# Nanobody substitutions against an F5/8 type C domain-containing protein

The target was an F5/8 type C domain-containing protein from unclassified Bacteroidota.

Target sequence: MAVLISSCGNEKKDENKTDKDTTKTEKPKKEVKKDEAASMDKEFKADKNGQWAIAAEASSSYAGKATGKTASWSADQMIGAPDVDKYGDNGKAWASAEQDLGNEWVMLSYEKPVYATEVRIRMTYNPGAVARIELRDVNGKIIEVYNAKDTKKYNGKIAWFVTTFEKTKTLVKDVKITLDSKGVSGWNEIDAVQLVGTAE

Starting nanobody, numbered sequentially along the chain: QVQLVESGGGLVQAGGSLRLSCAASGSTFKDAVPGWYRQAPGKQRELVAAINYRGYINYADSVKGRFTLSRDNAKNTVYLQMNSLKPEDTAVYYCNVQYGGQYWGQGTQVTVSS

All structures and binding outcomes here are predictions from modeled interfaces, not measurements.

## 1. N58K

The binder's N58, in CDR2, lay against target Y62 and hydrogen-bonded to target D89. Lysine was predicted to boost binding greatly, and this variant became the current lead. In a shifted pose, K58 formed salt bridges with target D89 and E189, contacted W73 and W187, and bonded to Y62 through its backbone. Its long chain probably suited the aromatic surroundings while delivering a positive charge to the acids.

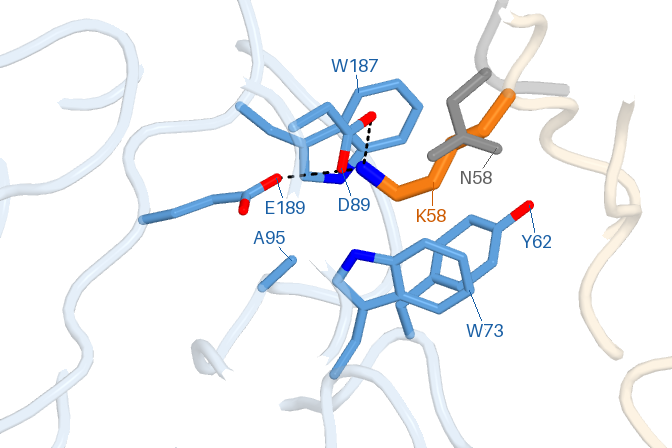
N58K is shown with target Y62, W73, D89, W187 and E189, with the old side chain gray, the new one orange and the target blue. Here and below, any dashes link polar atoms that lie close in one sampled model; some don't hold up in repeat predictions, and the text doesn't count them.

## 2. N52Q and Y56R

In CDR2, N52 rested on target Y62 and hydrogen-bonded to the A97 backbone, while Y56 touched target E98 and W187 and bonded to E98 and Y62. The calculation strongly disfavored the pair. No reliable pose emerged, and neither substitution could be blamed individually.

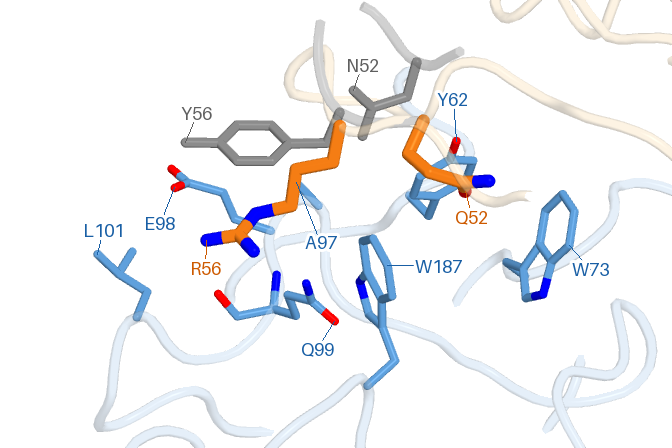
N52Q and Y56R are overlaid on the earlier pose near target Y62, A97, E98 and W187.

## 3. N52E

This variant changed only N52, the neighbor of target Y62 and A97. Predicted affinity was far lower, and the binder could not be placed with confidence. Glutamate is longer and cannot donate a side-chain hydrogen bond, so it may have been unable to engage the A97 backbone.

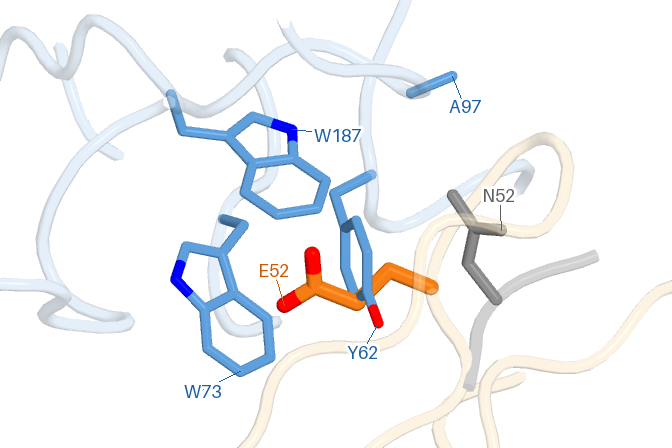
N52E is overlaid on the earlier pose near target Y62 and A97.

## 4. I51V

I51, in CDR2, only grazed target Y62. Valine left predicted affinity about the same and was not kept. It too grazed Y62, suggesting a minor role for this side chain, although the pose moved and binder Y99 and Q102 lost their packing against target K65 and T70, respectively.

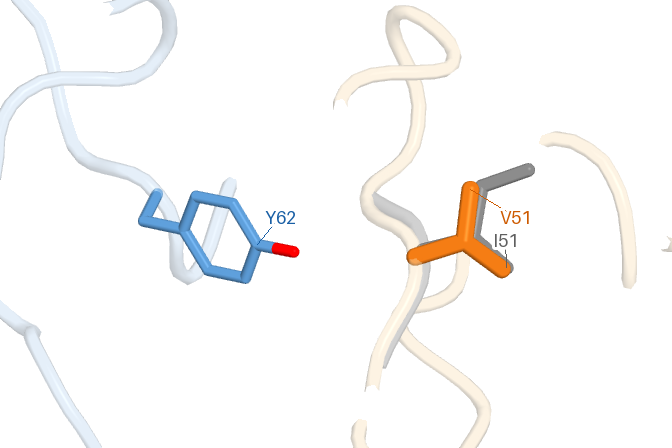
I51V is shown beside target Y62.

## 5. G100A

G100, in CDR3, shared a backbone hydrogen bond with target T67. The calculation was essentially indifferent to alanine, so the current lead stood. A100 merely brushed T67, implying that the lost bond had contributed little.

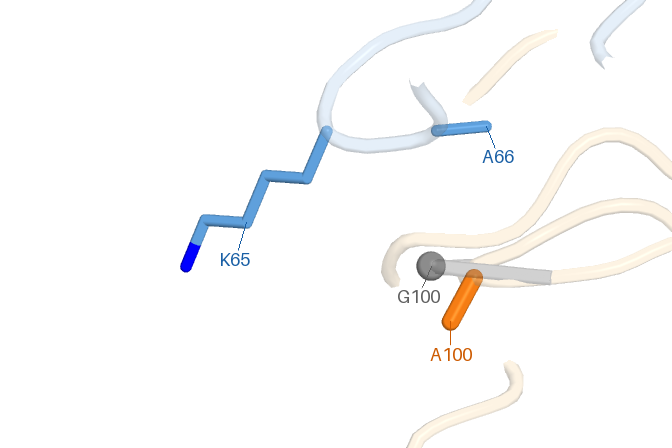
G100A is shown near target K65 and A66.

## 6. K58Y

K58 bridged target D89 and E189 amid Y62, W73 and W187. Tyrosine was predicted to weaken binding severely. In an altered pose, Y58 contacted only W73 and D89, and binder Q98 lost its packing against target S72. A bond from binder G100 to target T67 appeared, but probably could not offset the missing salt bridges.

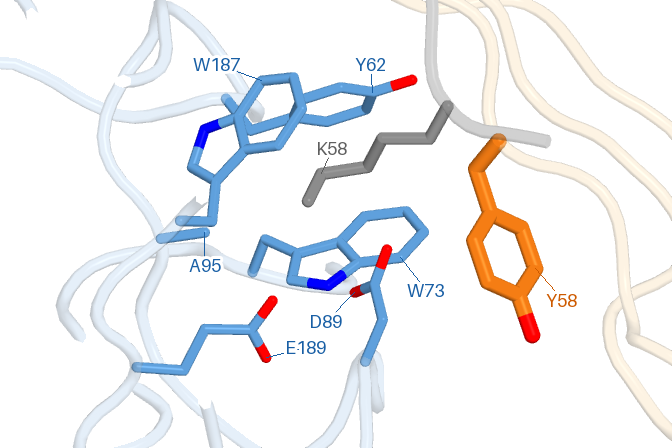
K58Y is shown among target Y62, W73, D89, W187 and E189.

## 7. Q102V

Q102, in CDR3, touched target T70 and A71 and hydrogen-bonded to the T70 backbone. Valine was predicted to stabilize the complex, and the variant became the current lead, carrying K58 and V102. The pose shifted, and V102 retained both neighbors without the bond. A compact nonpolar group may fit their methyl groups better than a flexible amide.

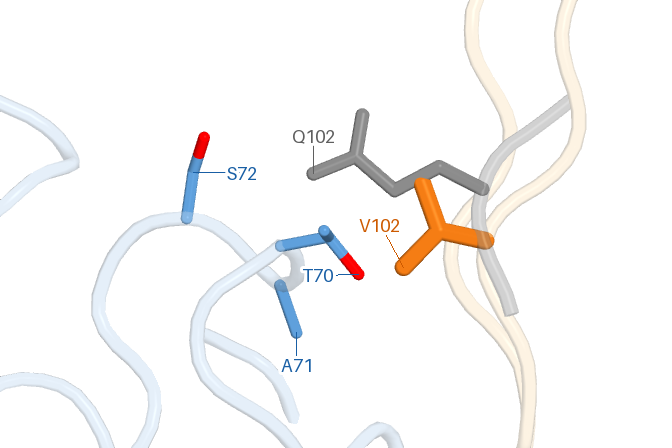
Q102V is shown beside target T70, A71 and S72.

## 8. V33L

V33, in CDR1, sat against target Y62 and A63. Predicted affinity was lower with leucine. L33 additionally reached target W73, but binder Y53 lost its hydrogen bond to the target S61 backbone. The extra bulk may have nudged the adjacent CDR2 loop.

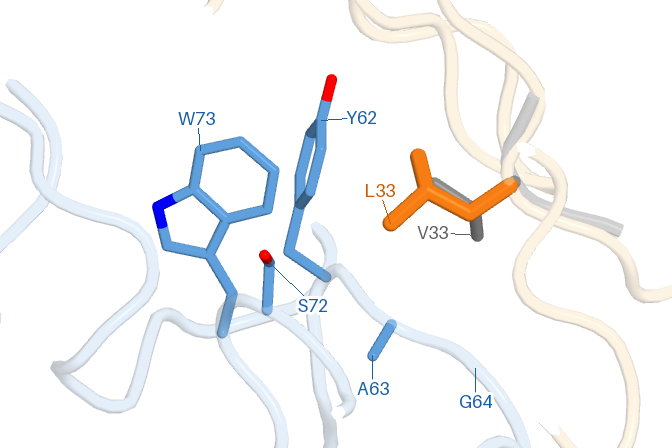
V33L is shown with target Y62, A63 and W73.

## 9. K58H

Histidine replaced the lysine that paired with target D89 and E189. The substitution was predicted to diminish binding sharply. H58 hydrogen-bonded to D89 and touched W73, but had no salt bridges and missed W187. It was probably too short and too weakly basic to stand in for lysine.

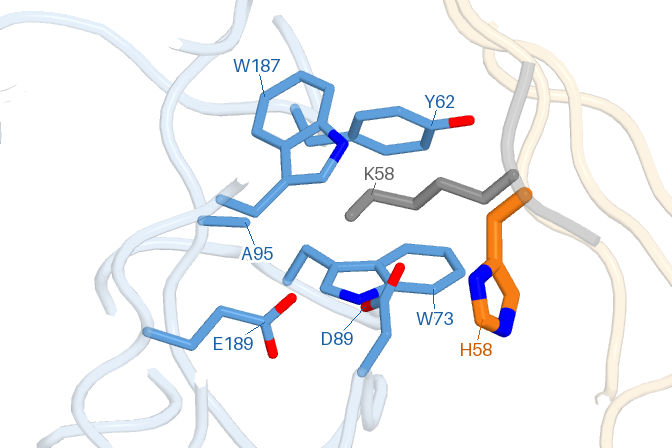
K58H is shown among target Y62, W73, D89, W187 and E189.

## 10. N52L

Leucine replaced N52, whose amide sat by target Y62 and bonded to the A97 backbone. This variant was heavily disfavored by the calculation and yielded no trustworthy pose. Leucine branches like asparagine but is nonpolar, so shape alone seemed insufficient here.

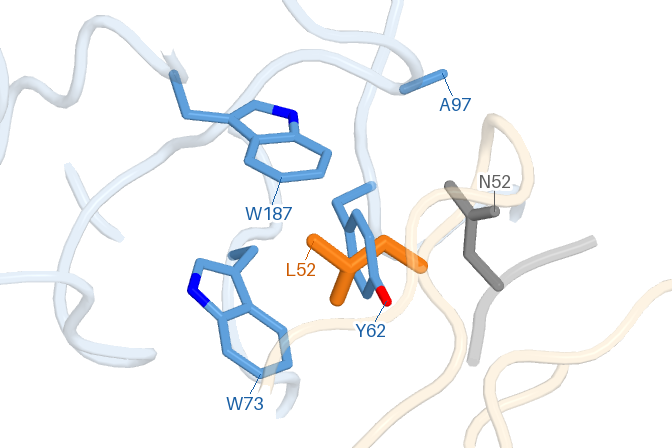
N52L is overlaid on the earlier pose near target Y62 and A97.

## 11. Y56W

Y56 lay against target E98 and W187 and hydrogen-bonded to E98. With tryptophan, predicted affinity hardly moved, and the substitution was not retained. W56 kept the packing and its backbone bond to target Y62, and reached Q99, but lost the E98 bond. That bond was apparently dispensable, or offset by the added contact.

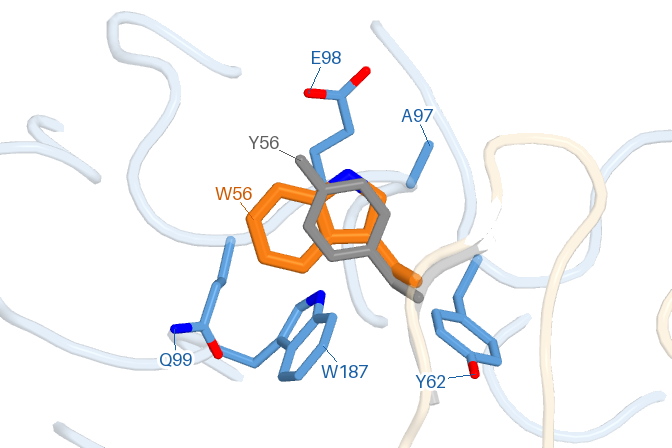
Y56W is shown with target Y62, E98, Q99 and W187.

## 12. I57L and G101I

I57, in CDR2, lightly touched target Y62 and W187, and G101, in CDR3, skimmed target A66. Together the substitutions were predicted to destabilize the complex. L57 brushed only Y62, and I101 found no consistent partner. These faint contacts did not explain the decline or reveal which substitution caused it.

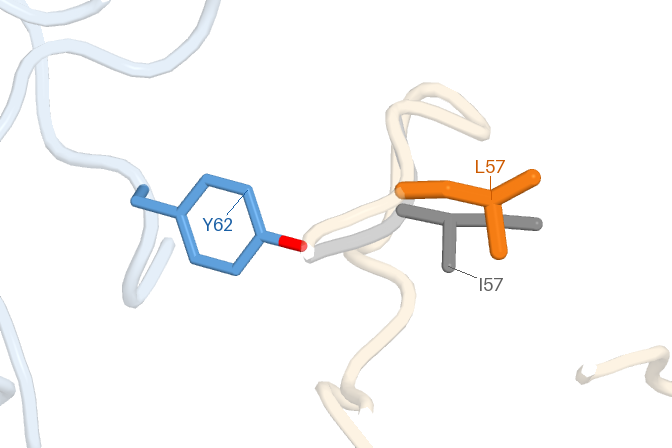
I57L is shown beside target Y62.

## 13. K58N

This variant restored asparagine in place of K58, the partner of target D89 and E189. Predicted affinity was much lower. N58 hydrogen-bonded to D89 and, through its backbone, to Y62, but the salt bridges and aromatic packing vanished, as did binder Y53's bond to target S61. Charge and reach again seemed to matter.

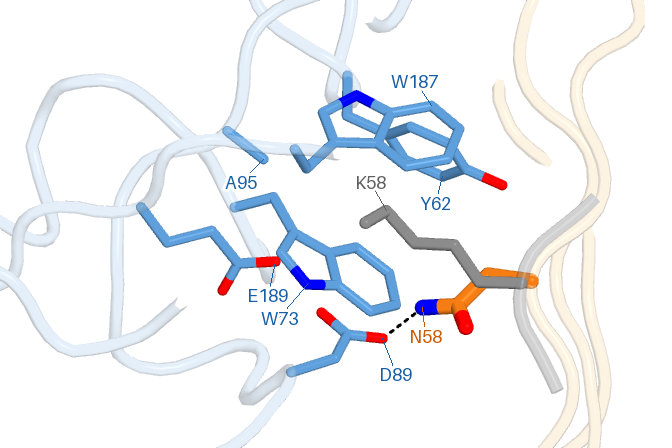
K58N is shown among target Y62, W73, D89, W187 and E189.

## 14. N52G

Glycine removed the N52 side chain that contacted target Y62 and A97. It was predicted to weaken binding drastically. G52 and binder Y53 made backbone bonds to Y62, but position 52 no longer reached A97, and Y53 lost its hold on target S61 and A97. Since larger replacements had also fared badly, asparagine probably supplied both the length and the polarity this site needed.

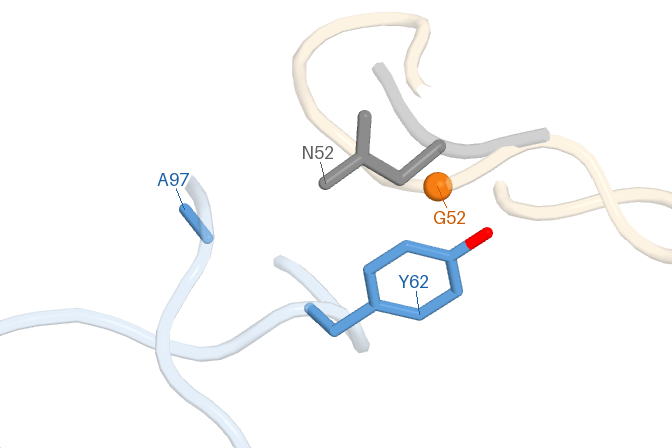
N52G is shown with target Y62 and A97.

## 15. K58H and V102I

K58 paired with target D89 and E189, while V102 rested against target T70 and A71. The combined substitutions were predicted to destabilize the complex greatly, and no dependable pose was found. K58H alone had already caused a large predicted loss, so the effect of V102I remained unknown.

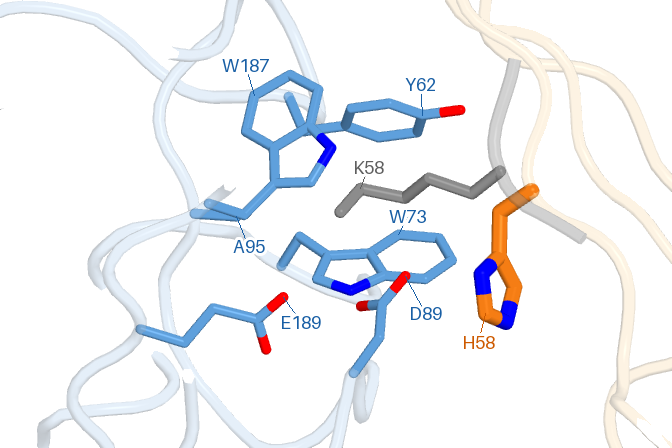
K58H is shown with target Y62, W73, D89, W187 and E189.

## 16. Y56K and G100D

Y56 contacted target E98 and W187, hydrogen-bonding to E98, and G100 shared a backbone bond with target T67. The pair was predicted to strengthen binding and became the current lead. K56 kept the packing and the backbone bond to target Y62, but made no hydrogen bond or salt bridge with E98. D100 had no persistent target contact, although binder Y99 gained a backbone bond with target A66. A positive charge near E98 or an adjusted CDR3 may have helped, but neither substitution was tested alone.

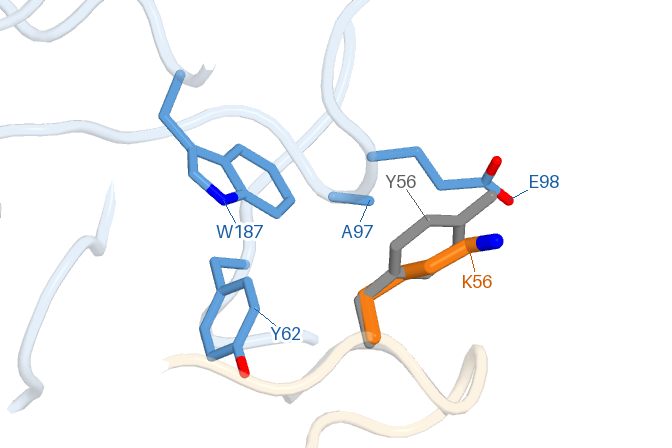
Y56K is shown with target Y62, A97, E98 and W187.

## The best design and what the target favors

The best design carried Y56K, N58K, G100D and Q102V. Its predicted affinity was far higher than the starting nanobody's, and its interface was modeled with confidence.

Final sequence: QVQLVESGGGLVQAGGSLRLSCAASGSTFKDAVPGWYRQAPGKQRELVAAINYRGKIKYADSVKGRFTLSRDNAKNTVYLQMNSLKPEDTAVYYCNVQYDGVYWGQGTQVTVSS

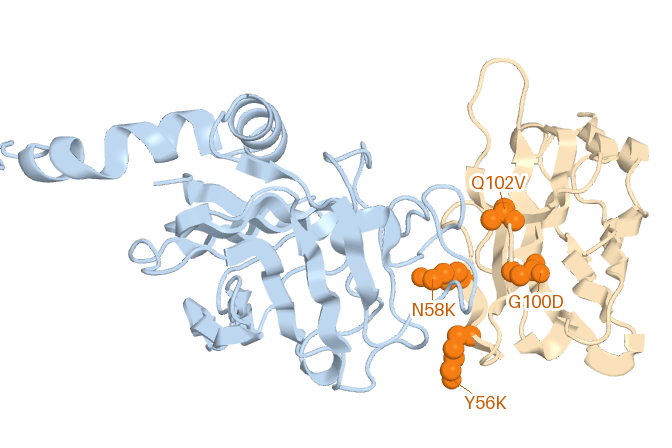
The final complex is shown with the target pale blue, the binder pale orange and the substituted side chains as orange spheres.

In the model, CDR2 carried much of the interface around target Y62, with binder Y53 bonded to target S61 and binder R54 salt-bridged to target E98. Framework L47 and CDR2 A50 covered target W73, while framework Y37 and CDR3 Q98 bonded to target S72. These supporting positions were never varied.

Above all, the predictions favored two binder residues: a long, positive lysine at 58 to reach target D89 and E189, and a small, polar asparagine at 52 to meet the target's A97 backbone. They also preferred compact valines at 33 and 102. Position 56 accepted either tyrosine or tryptophan, and lysine there was favored together with D100. The substitutions to avoid were asparagine, histidine or tyrosine at 58, glutamate, leucine or glycine at 52, the bulkier leucine at 33, and the pairs N52Q with Y56R and I57L with G101I.